# Mutating an antibody Fv against a HicB-like antitoxin

The target was a HicB-like antitoxin domain-containing protein from Enterobacterales.

Target sequence: MLYPAFIEIDTDGTASGWFPDVDGCIFAGKDIDEACADAASAIRAHFEALVENELKIPAPKPMQEHIIANAAEYTGGQWAVINVDGNQVN

Starting Fv, numbered sequentially along each chain: VH: QVHLVQSGSELKKPGASVKVSCKASGYTFTDDFMKWVRQAPGQGLEWMGWINAKTGLPAYAQGFTGRFVFSLDTSVDTAFLEISSLKTEDTGIYYCATGGSSGESYSPFDRFILGVWGRGTLVTVSS VL: QSVLTQPPSASGTPGQSVNISCSGSSSDVGIILVYWYQQLPGTAPKLLIYRNRKRPSGVPDRFSGSKSDTSASLAISGLRSEDEADYYCATILGSSNKWLFGGGTKLTVL

Predicted starting complex, target first:
Amino acid sequence: MLYPAFIEIDTDGTASGWFPDVDGCIFAGKDIDEACADAASAIRAHFEALVENELKIPAPKPMQEHIIANAAEYTGGQWAVINVDGNQVN
Amino acid sequence: QVHLVQSGSELKKPGASVKVSCKASGYTFTDDFMKWVRQAPGQGLEWMGWINAKTGLPAYAQGFTGRFVFSLDTSVDTAFLEISSLKTEDTGIYYCATGGSSGESYSPFDRFILGVWGRGTLVTVSS
Amino acid sequence: QSVLTQPPSASGTPGQSVNISCSGSSSDVGIILVYWYQQLPGTAPKLLIYRNRKRPSGVPDRFSGSKSDTSASLAISGLRSEDEADYYCATILGSSNKWLFGGGTKLTVL
Repeated sequence: MLYPAFIEIDTDGTASGWFPDVDGCIFAGKDIDEACADAASAIRAHFEALVENELKIPAPKPMQEHIIANAAEYTGGQWAVINVDGNQVN
Repeated sequence: QVHLVQSGSELKKPGASVKVSCKASGYTFTDDFMKWVRQAPGQGLEWMGWINAKTGLPAYAQGFTGRFVFSLDTSVDTAFLEISSLKTEDTGIYYCATGGSSGESYSPFDRFILGVWGRGTLVTVSS
Repeated sequence: QSVLTQPPSASGTPGQSVNISCSGSSSDVGIILVYWYQQLPGTAPKLLIYRNRKRPSGVPDRFSGSKSDTSASLAISGLRSEDEADYYCATILGSSNKWLFGGGTKLTVL
């Protein structure tokens, strides 16, 4: 499943971001590459916590849908797409 | 204006339970997270975790995964911290905090900052 | 294991400047996003600086934050007696979404 992530980059190159579809999932890094790596780790951990608490894993929406719904939040940064492995029924 | 009102001081014996409340106002309660921080007497700040007021998903720091329970009553914009099987080392001030207005802009990332704090609830556990 | 180290105390006289340092204990957990809190005696902490150098509305510009790869600093210029407080640095650890606090610095204004 592909989840859009929005990343803000400060003047010193520090990157921070969140997943619009995954409320409460944030990440950061000293640069955008590290922030993207942290994003992949963060969303995996967040989904494990949702399952442990019997909560539903949110489905991703296209980034354009987020931009239209709240354009002011999505200025001055960059979009990335993070691939998360699907659930496996064992 | 964001405001957090915490319940009053508690004096308990070891083995009892306590439930601290944190009533929020001045923002849409389900749009943010409620965070909990402990401060033992004469000590620094200790992260306990948060609860997502929209989903009810809690996250607990290491050391707080057992006897500590975060909960919500969204009908009255209130978060709760319940501590069971109280120990004397649980003595301290328990703060709730929310992102609140940072004065710049409120982004989804900034919901995790500890921007507005309650005054704290002193819980004293002694025999 | 992540630790934020602050000097246990600092001091200055009214009108002077003071710096309070904050450093990480491990290169694996670098200082990425730093926050500063002021705790006046008998009160709850108050946010002074977020995301390394940003000030919330109502925090005077004599409080400033800076960061390098290994450390952060809170600078207080034009010290006043009401600045006497405990100061905590904090960071949010990425994939764990949890806060880590420094041990705090007691600032005395003489």

All structures and binding effects described here were computed, not measured, and remain predictions however plausible they seem.

## Trial 1: heavy F33K

With heavy F33K, the Fv was predicted to bind worse than the starting design, which remained the incumbent. The CDR-H1 phenylalanine had rested against target G24, which lysine only grazed. A glycine leaves backbone exposed, and a flat ring probably covered it better than a flexible, charged chain. The salt bridge from heavy R111 to target D23 also disappeared.

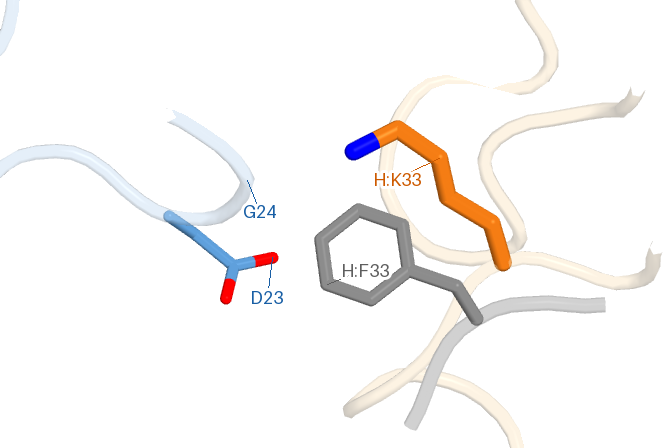
Heavy F33K beside target D23 and G24, with the old side chain gray, the new one orange and target residues blue. In every panel, a dashed line is a polar contact in that particular model; the discussion ignores those that don't recur across predictions.

## Trial 2: light I92V

Light I92V left predicted binding about the same and was not kept. Both isoleucine and valine at this CDR-L3 position only brushed target I26, so removing a methylene group apparently mattered little in this setting.

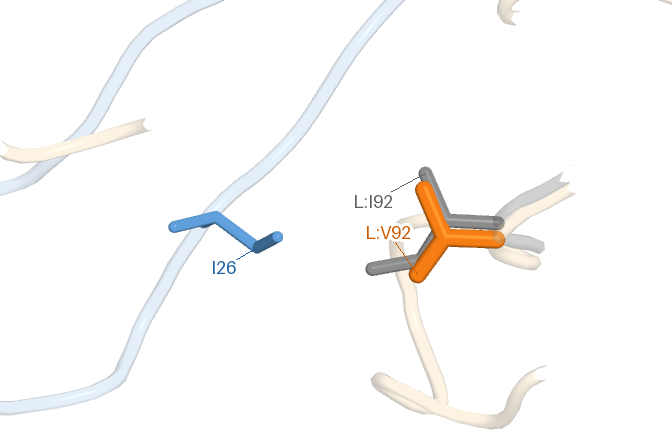
Light I92V beside target I26.

## Trial 3: light G94Y

The light G94Y variant was predicted to bind worse and was discarded. In CDR-L3, glycine had scarcely reached target I26 and D38, whereas tyrosine lay against target I26, F27 and A28. However, heavy L57 lost target A49 and L50, and light S95 lost target S41, suggesting that accommodating the ring disturbed the fit elsewhere.

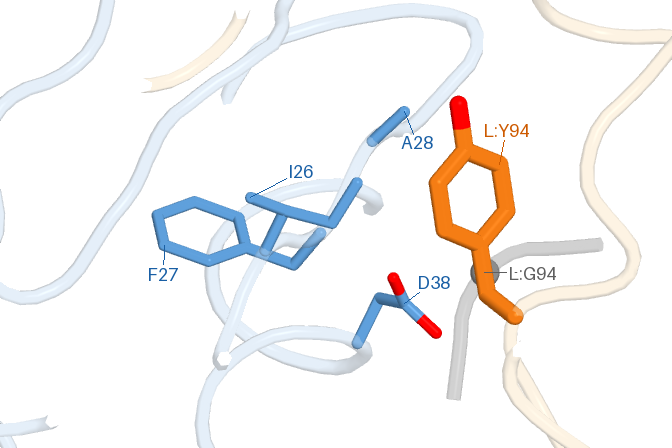
Light G94Y with target I26, F27, A28 and D38.

## Trial 4: heavy F109H

Heavy F109H was predicted to bind about as well as the incumbent, which stayed. Histidine preserved this CDR-H3 residue's packing against target G17, W18 and I26 and formed a hydrogen bond to target S16. That bond may have just repaid the cost of burying a more polar ring.

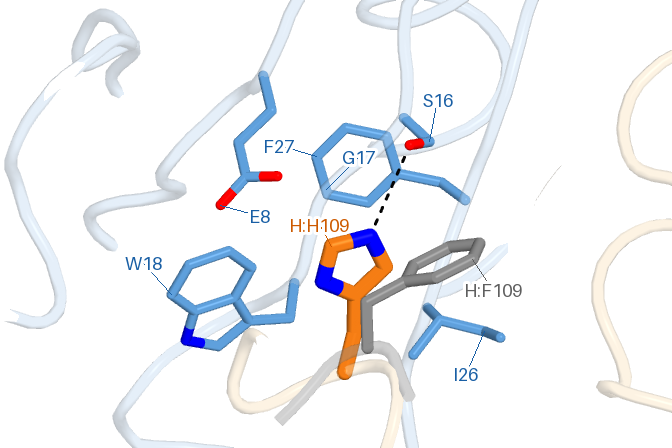
Heavy F109H with target S16, G17, W18 and I26.

## Trial 5: heavy F112S

Predicted binding worsened with heavy F112S, and the mutation was dropped. The CDR-H3 phenylalanine had covered target G24 and I26, but serine made no lasting contact. The Fv shifted, gaining light-chain contacts and losing some in CDR-H2, which suggested that the large hydrophobic ring had helped set its orientation.

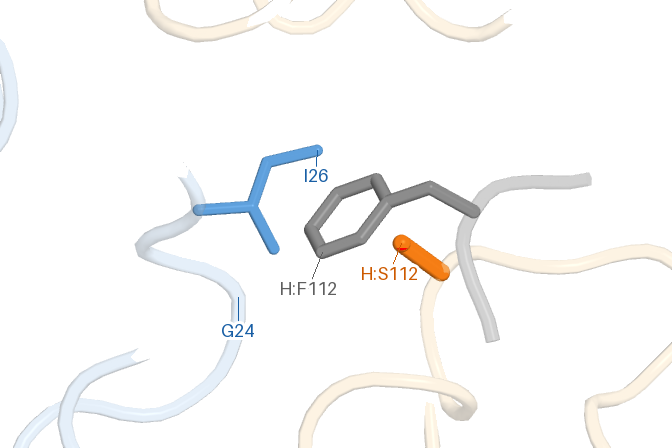
Heavy F112S beside target G24 and I26.

## Trial 6: light K98H

Light K98H made little difference to predicted binding and was not adopted. Neither side chain at this CDR-L3 position engaged the target consistently, so there was probably little to lose or gain.

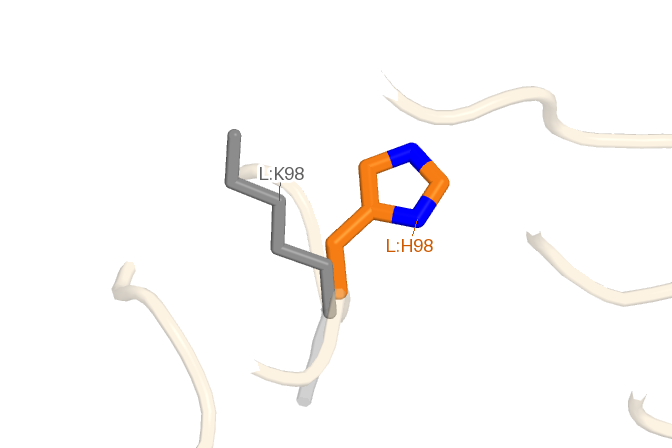
Light K98H, with no target residue near enough to be drawn.

## Trial 7: light I32T

An Fv carrying light I32T was predicted to bind worse, so isoleucine stayed. Both residues packed from CDR-L1 against target A28 and G29, and the contacts alone did not explain the loss. The shorter threonine may have covered that strand less fully.

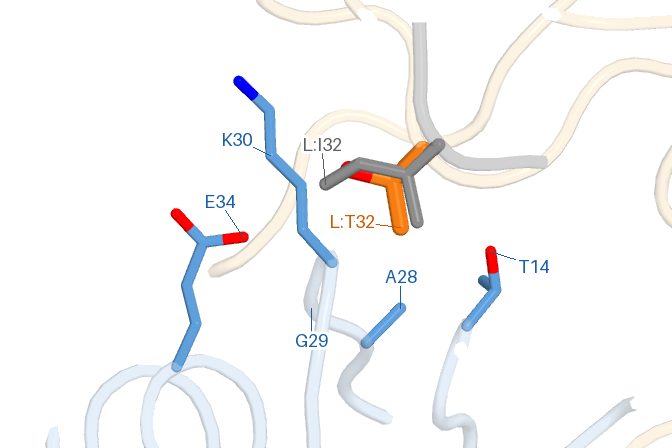
Light I32T with target T14, A28, G29 and K30.

## Trial 8: light S95D

With light S95D, predicted binding was essentially unchanged, and the incumbent stood. The CDR-L3 serine had made a backbone hydrogen bond to target D38 and touched target S41 and A42. Aspartate retained only a glancing contact with target D38, implying that those interactions contributed little.

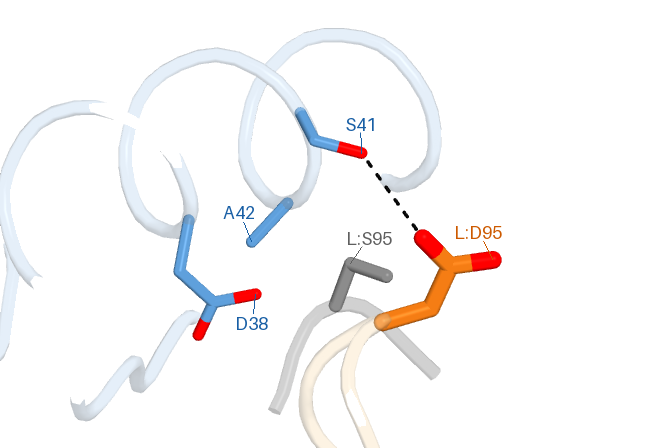
Light S95D with target D38, S41 and A42.

## Trial 9: heavy L57R

Heavy L57R was predicted to bind far worse and was rejected. The CDR-H2 leucine had nestled among target A49, L50, N53 and L55, at a helix and its adjoining loop. The variant could not be placed reliably, so its contacts were unknown, but a long, charged side chain plausibly suited this largely nonpolar patch poorly.

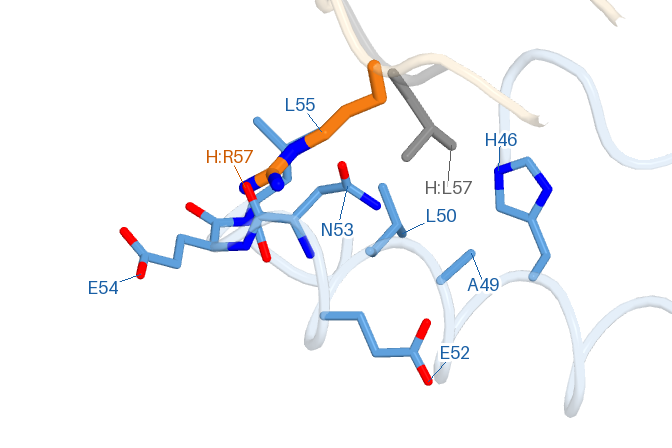
Heavy L57R laid onto the earlier design's pose, near target A49, L50, N53 and L55.

## Trial 10: heavy P108V

Heavy P108V roughly matched the incumbent in predicted binding and was not carried forward. Like proline, valine at this CDR-H3 position packed against target W18 and E73, so one compact nonpolar residue seemed able to replace another. A new hydrogen bond from heavy S107 to target E8 brought no evident benefit.

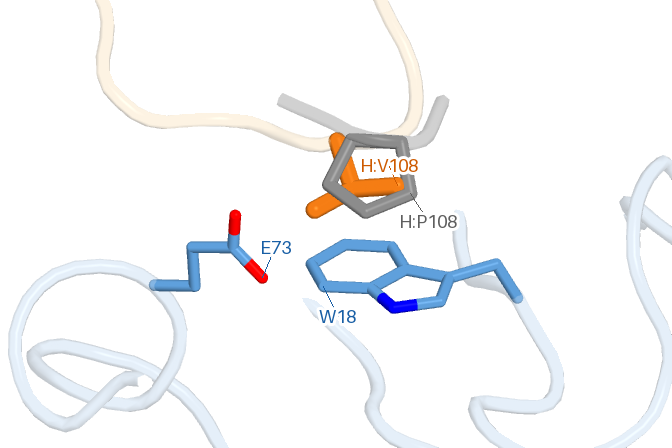
Heavy P108V beside target W18 and E73.

## Trial 11: light R51F

After light R51F, the Fv was predicted to bind far worse, and arginine was retained. This CDR-L2 residue had formed a salt bridge with target E8, while the variant yielded no dependable model of the complex. A rigid hydrophobic ring may have been poorly accommodated beside the acidic group.

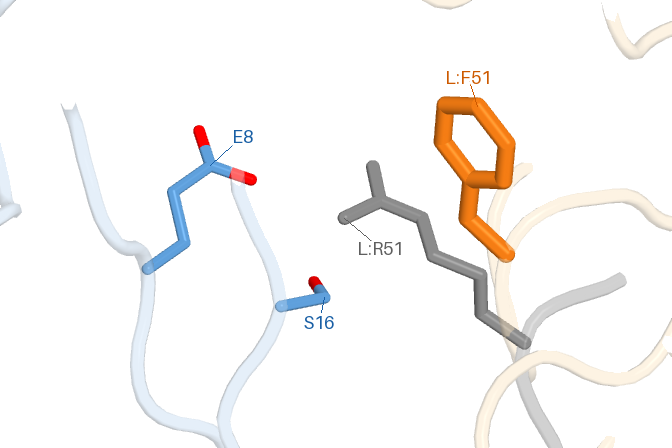
Light R51F beside target E8 and S16.

## Trial 12: heavy F109L

Heavy F109L was predicted to bind better and became the incumbent. Leucine kept phenylalanine's contacts with target S16, G17, W18 and I26. Meanwhile, light I32 reached target T14, light L33 reached target S16, and light N52 gained a hydrogen bond to target D10. Being smaller than phenylalanine without histidine's polarity, leucine may have let the light chain settle while preserving hydrophobic packing.

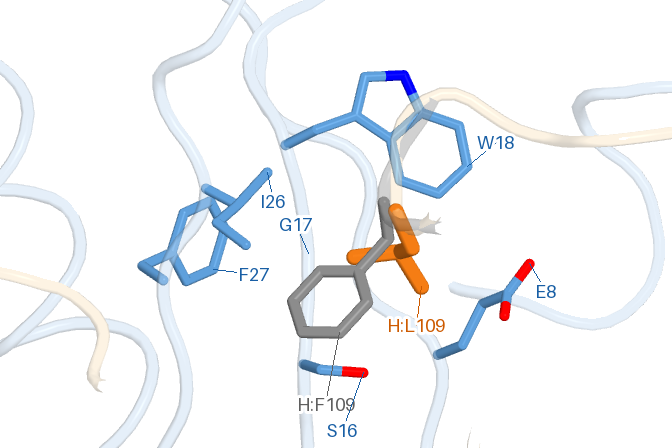
Heavy F109L with target S16, G17, W18 and I26.

## Trial 13: light I32E

Light I32E was predicted to bind much like the new incumbent and was not kept. Glutamate maintained packing against target T14, A28 and G29 and added a hydrogen bond to the backbone of target K30, although heavy L109 lost target I26. Alongside the threonine result, obtained in an earlier background, this hinted that reach mattered more here than hydrophobicity.

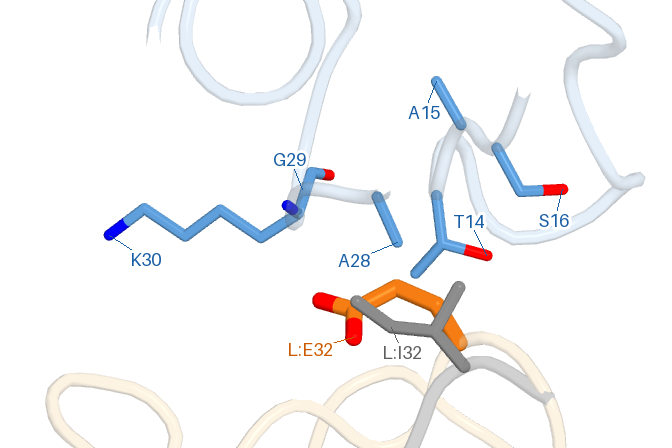
Light I32E with target T14, A28, G29 and K30.

## Trial 14: heavy L57N

The heavy L57N variant was predicted to bind far worse and was set aside. Leucine had contacted target H46, A49, L50, N53 and L55, of which asparagine kept only L55. Light N52 and the framework residue light K67 also lost their interactions with target D10. Since asparagine is close to leucine in size, this result and the arginine result together pointed to a need for nonpolar character.

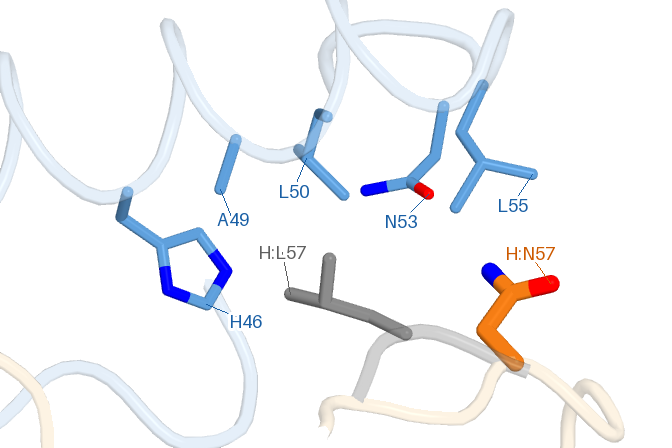
Heavy L57N with target H46, A49, L50, N53 and L55.

## Trial 15: light L33Y

Predicted binding was far worse with light L33Y, so leucine remained in this CDR-L1 position. Tyrosine kept the packing against target S16 and added a hydrogen bond to it. Yet hydrogen bonds from light N52 to target D10 and from light K67 to target T14 were lost, perhaps because the bulkier ring held the surfaces apart.

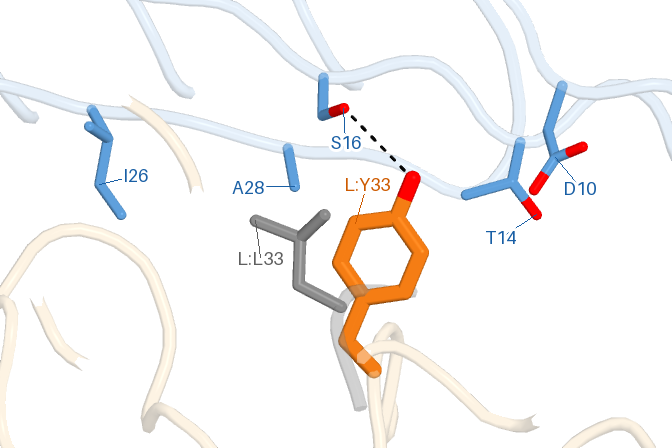
Light L33Y with target D10, T14 and S16.

## Trial 16: light I92V

Light I92V, now made alongside heavy L109, was predicted to bind better and became the incumbent. Isoleucine in this background pressed against target I26, which valine only skimmed. Heavy L109 lost target I26, and light R51 lost its salt bridge to target E8, so the contacts offered no clear explanation. Trimming the side chain may have eased crowding that was absent in trial 2.

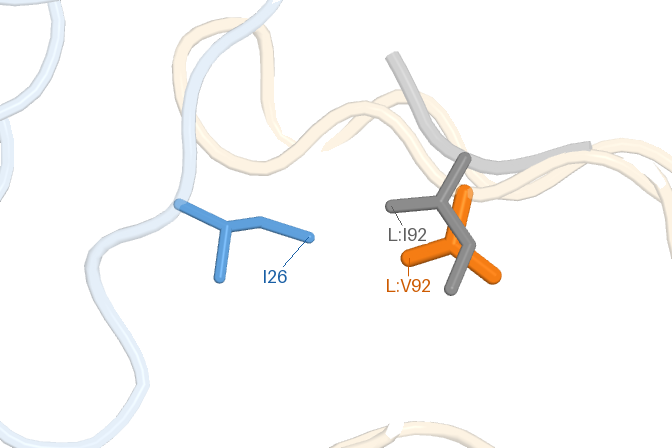
Light I92V beside target I26.

## Trial 17: heavy P108S

With heavy P108S, the Fv was predicted to bind worse, and proline stayed. Serine still touched target W18 but exchanged packing against target E73 for a backbone hydrogen bond. The contacts lost in trial 16 returned without rescuing the variant. Because valine had been tolerated earlier, loss of nonpolar surface seemed a likelier cause than loss of proline's rigidity.

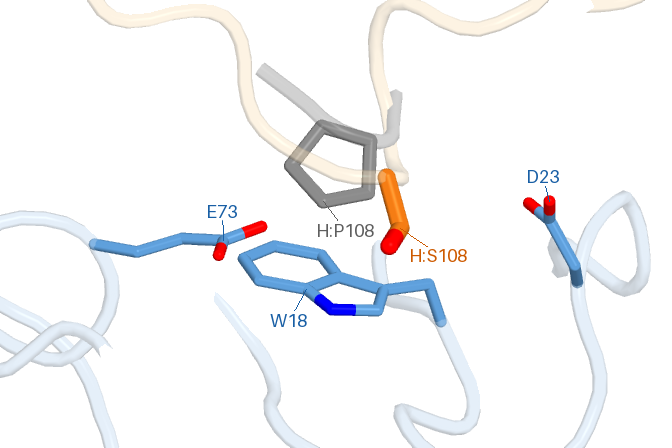
Heavy P108S with target W18, D23 and E73.

## The final design: heavy F109L + light I92V

The best design carried heavy F109L + light I92V. It was predicted to bind far better than the starting Fv, and its interface was modelled with confidence.

Final sequence: VH: QVHLVQSGSELKKPGASVKVSCKASGYTFTDDFMKWVRQAPGQGLEWMGWINAKTGLPAYAQGFTGRFVFSLDTSVDTAFLEISSLKTEDTGIYYCATGGSSGESYSPLDRFILGVWGRGTLVTVSS VL: QSVLTQPPSASGTPGQSVNISCSGSSSDVGIILVYWYQQLPGTAPKLLIYRNRKRPSGVPDRFSGSKSDTSASLAISGLRSEDEADYYCATVLGSSNKWLFGGGTKLTVL

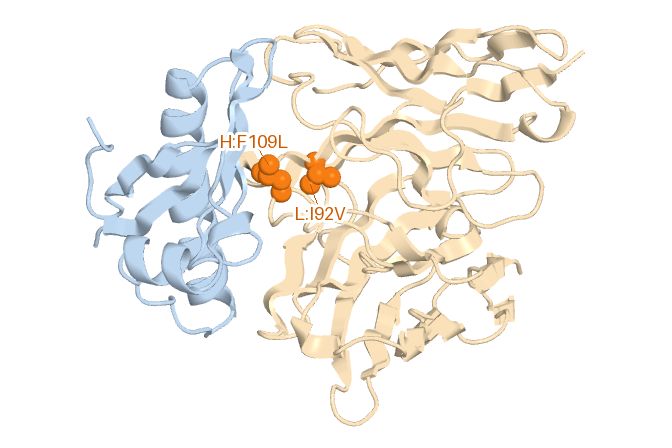
The final complex, with the target pale blue, the binder pale orange and the side chains of heavy F109L + light I92V as orange spheres.

## What the target wanted from a binder

On the heavy chain, the predictions favored nonpolar anchors: L57 against the target helix around A49 and L50, aromatic F33 and F112 over target G24, and proline or valine at 108 beside target W18. At heavy 109, leucine was preferred to either ring.

On the light chain, they favored a residue with enough reach at 32, leucine over tyrosine at 33, and valine at 92 once heavy L109 was present. Basic residues met the target's acids in the final model, with heavy R111 at target D23, light R53 at target D10, and light K67 at target D10 and D12, although none of these was mutated. Arginine was strongly preferred to phenylalanine at light 51, even though its salt bridge later appeared dispensable.

The predictions argued against charged or small polar residues at the nonpolar anchors, and against bulky rings at light 33 and 94, where new local contacts came with losses elsewhere.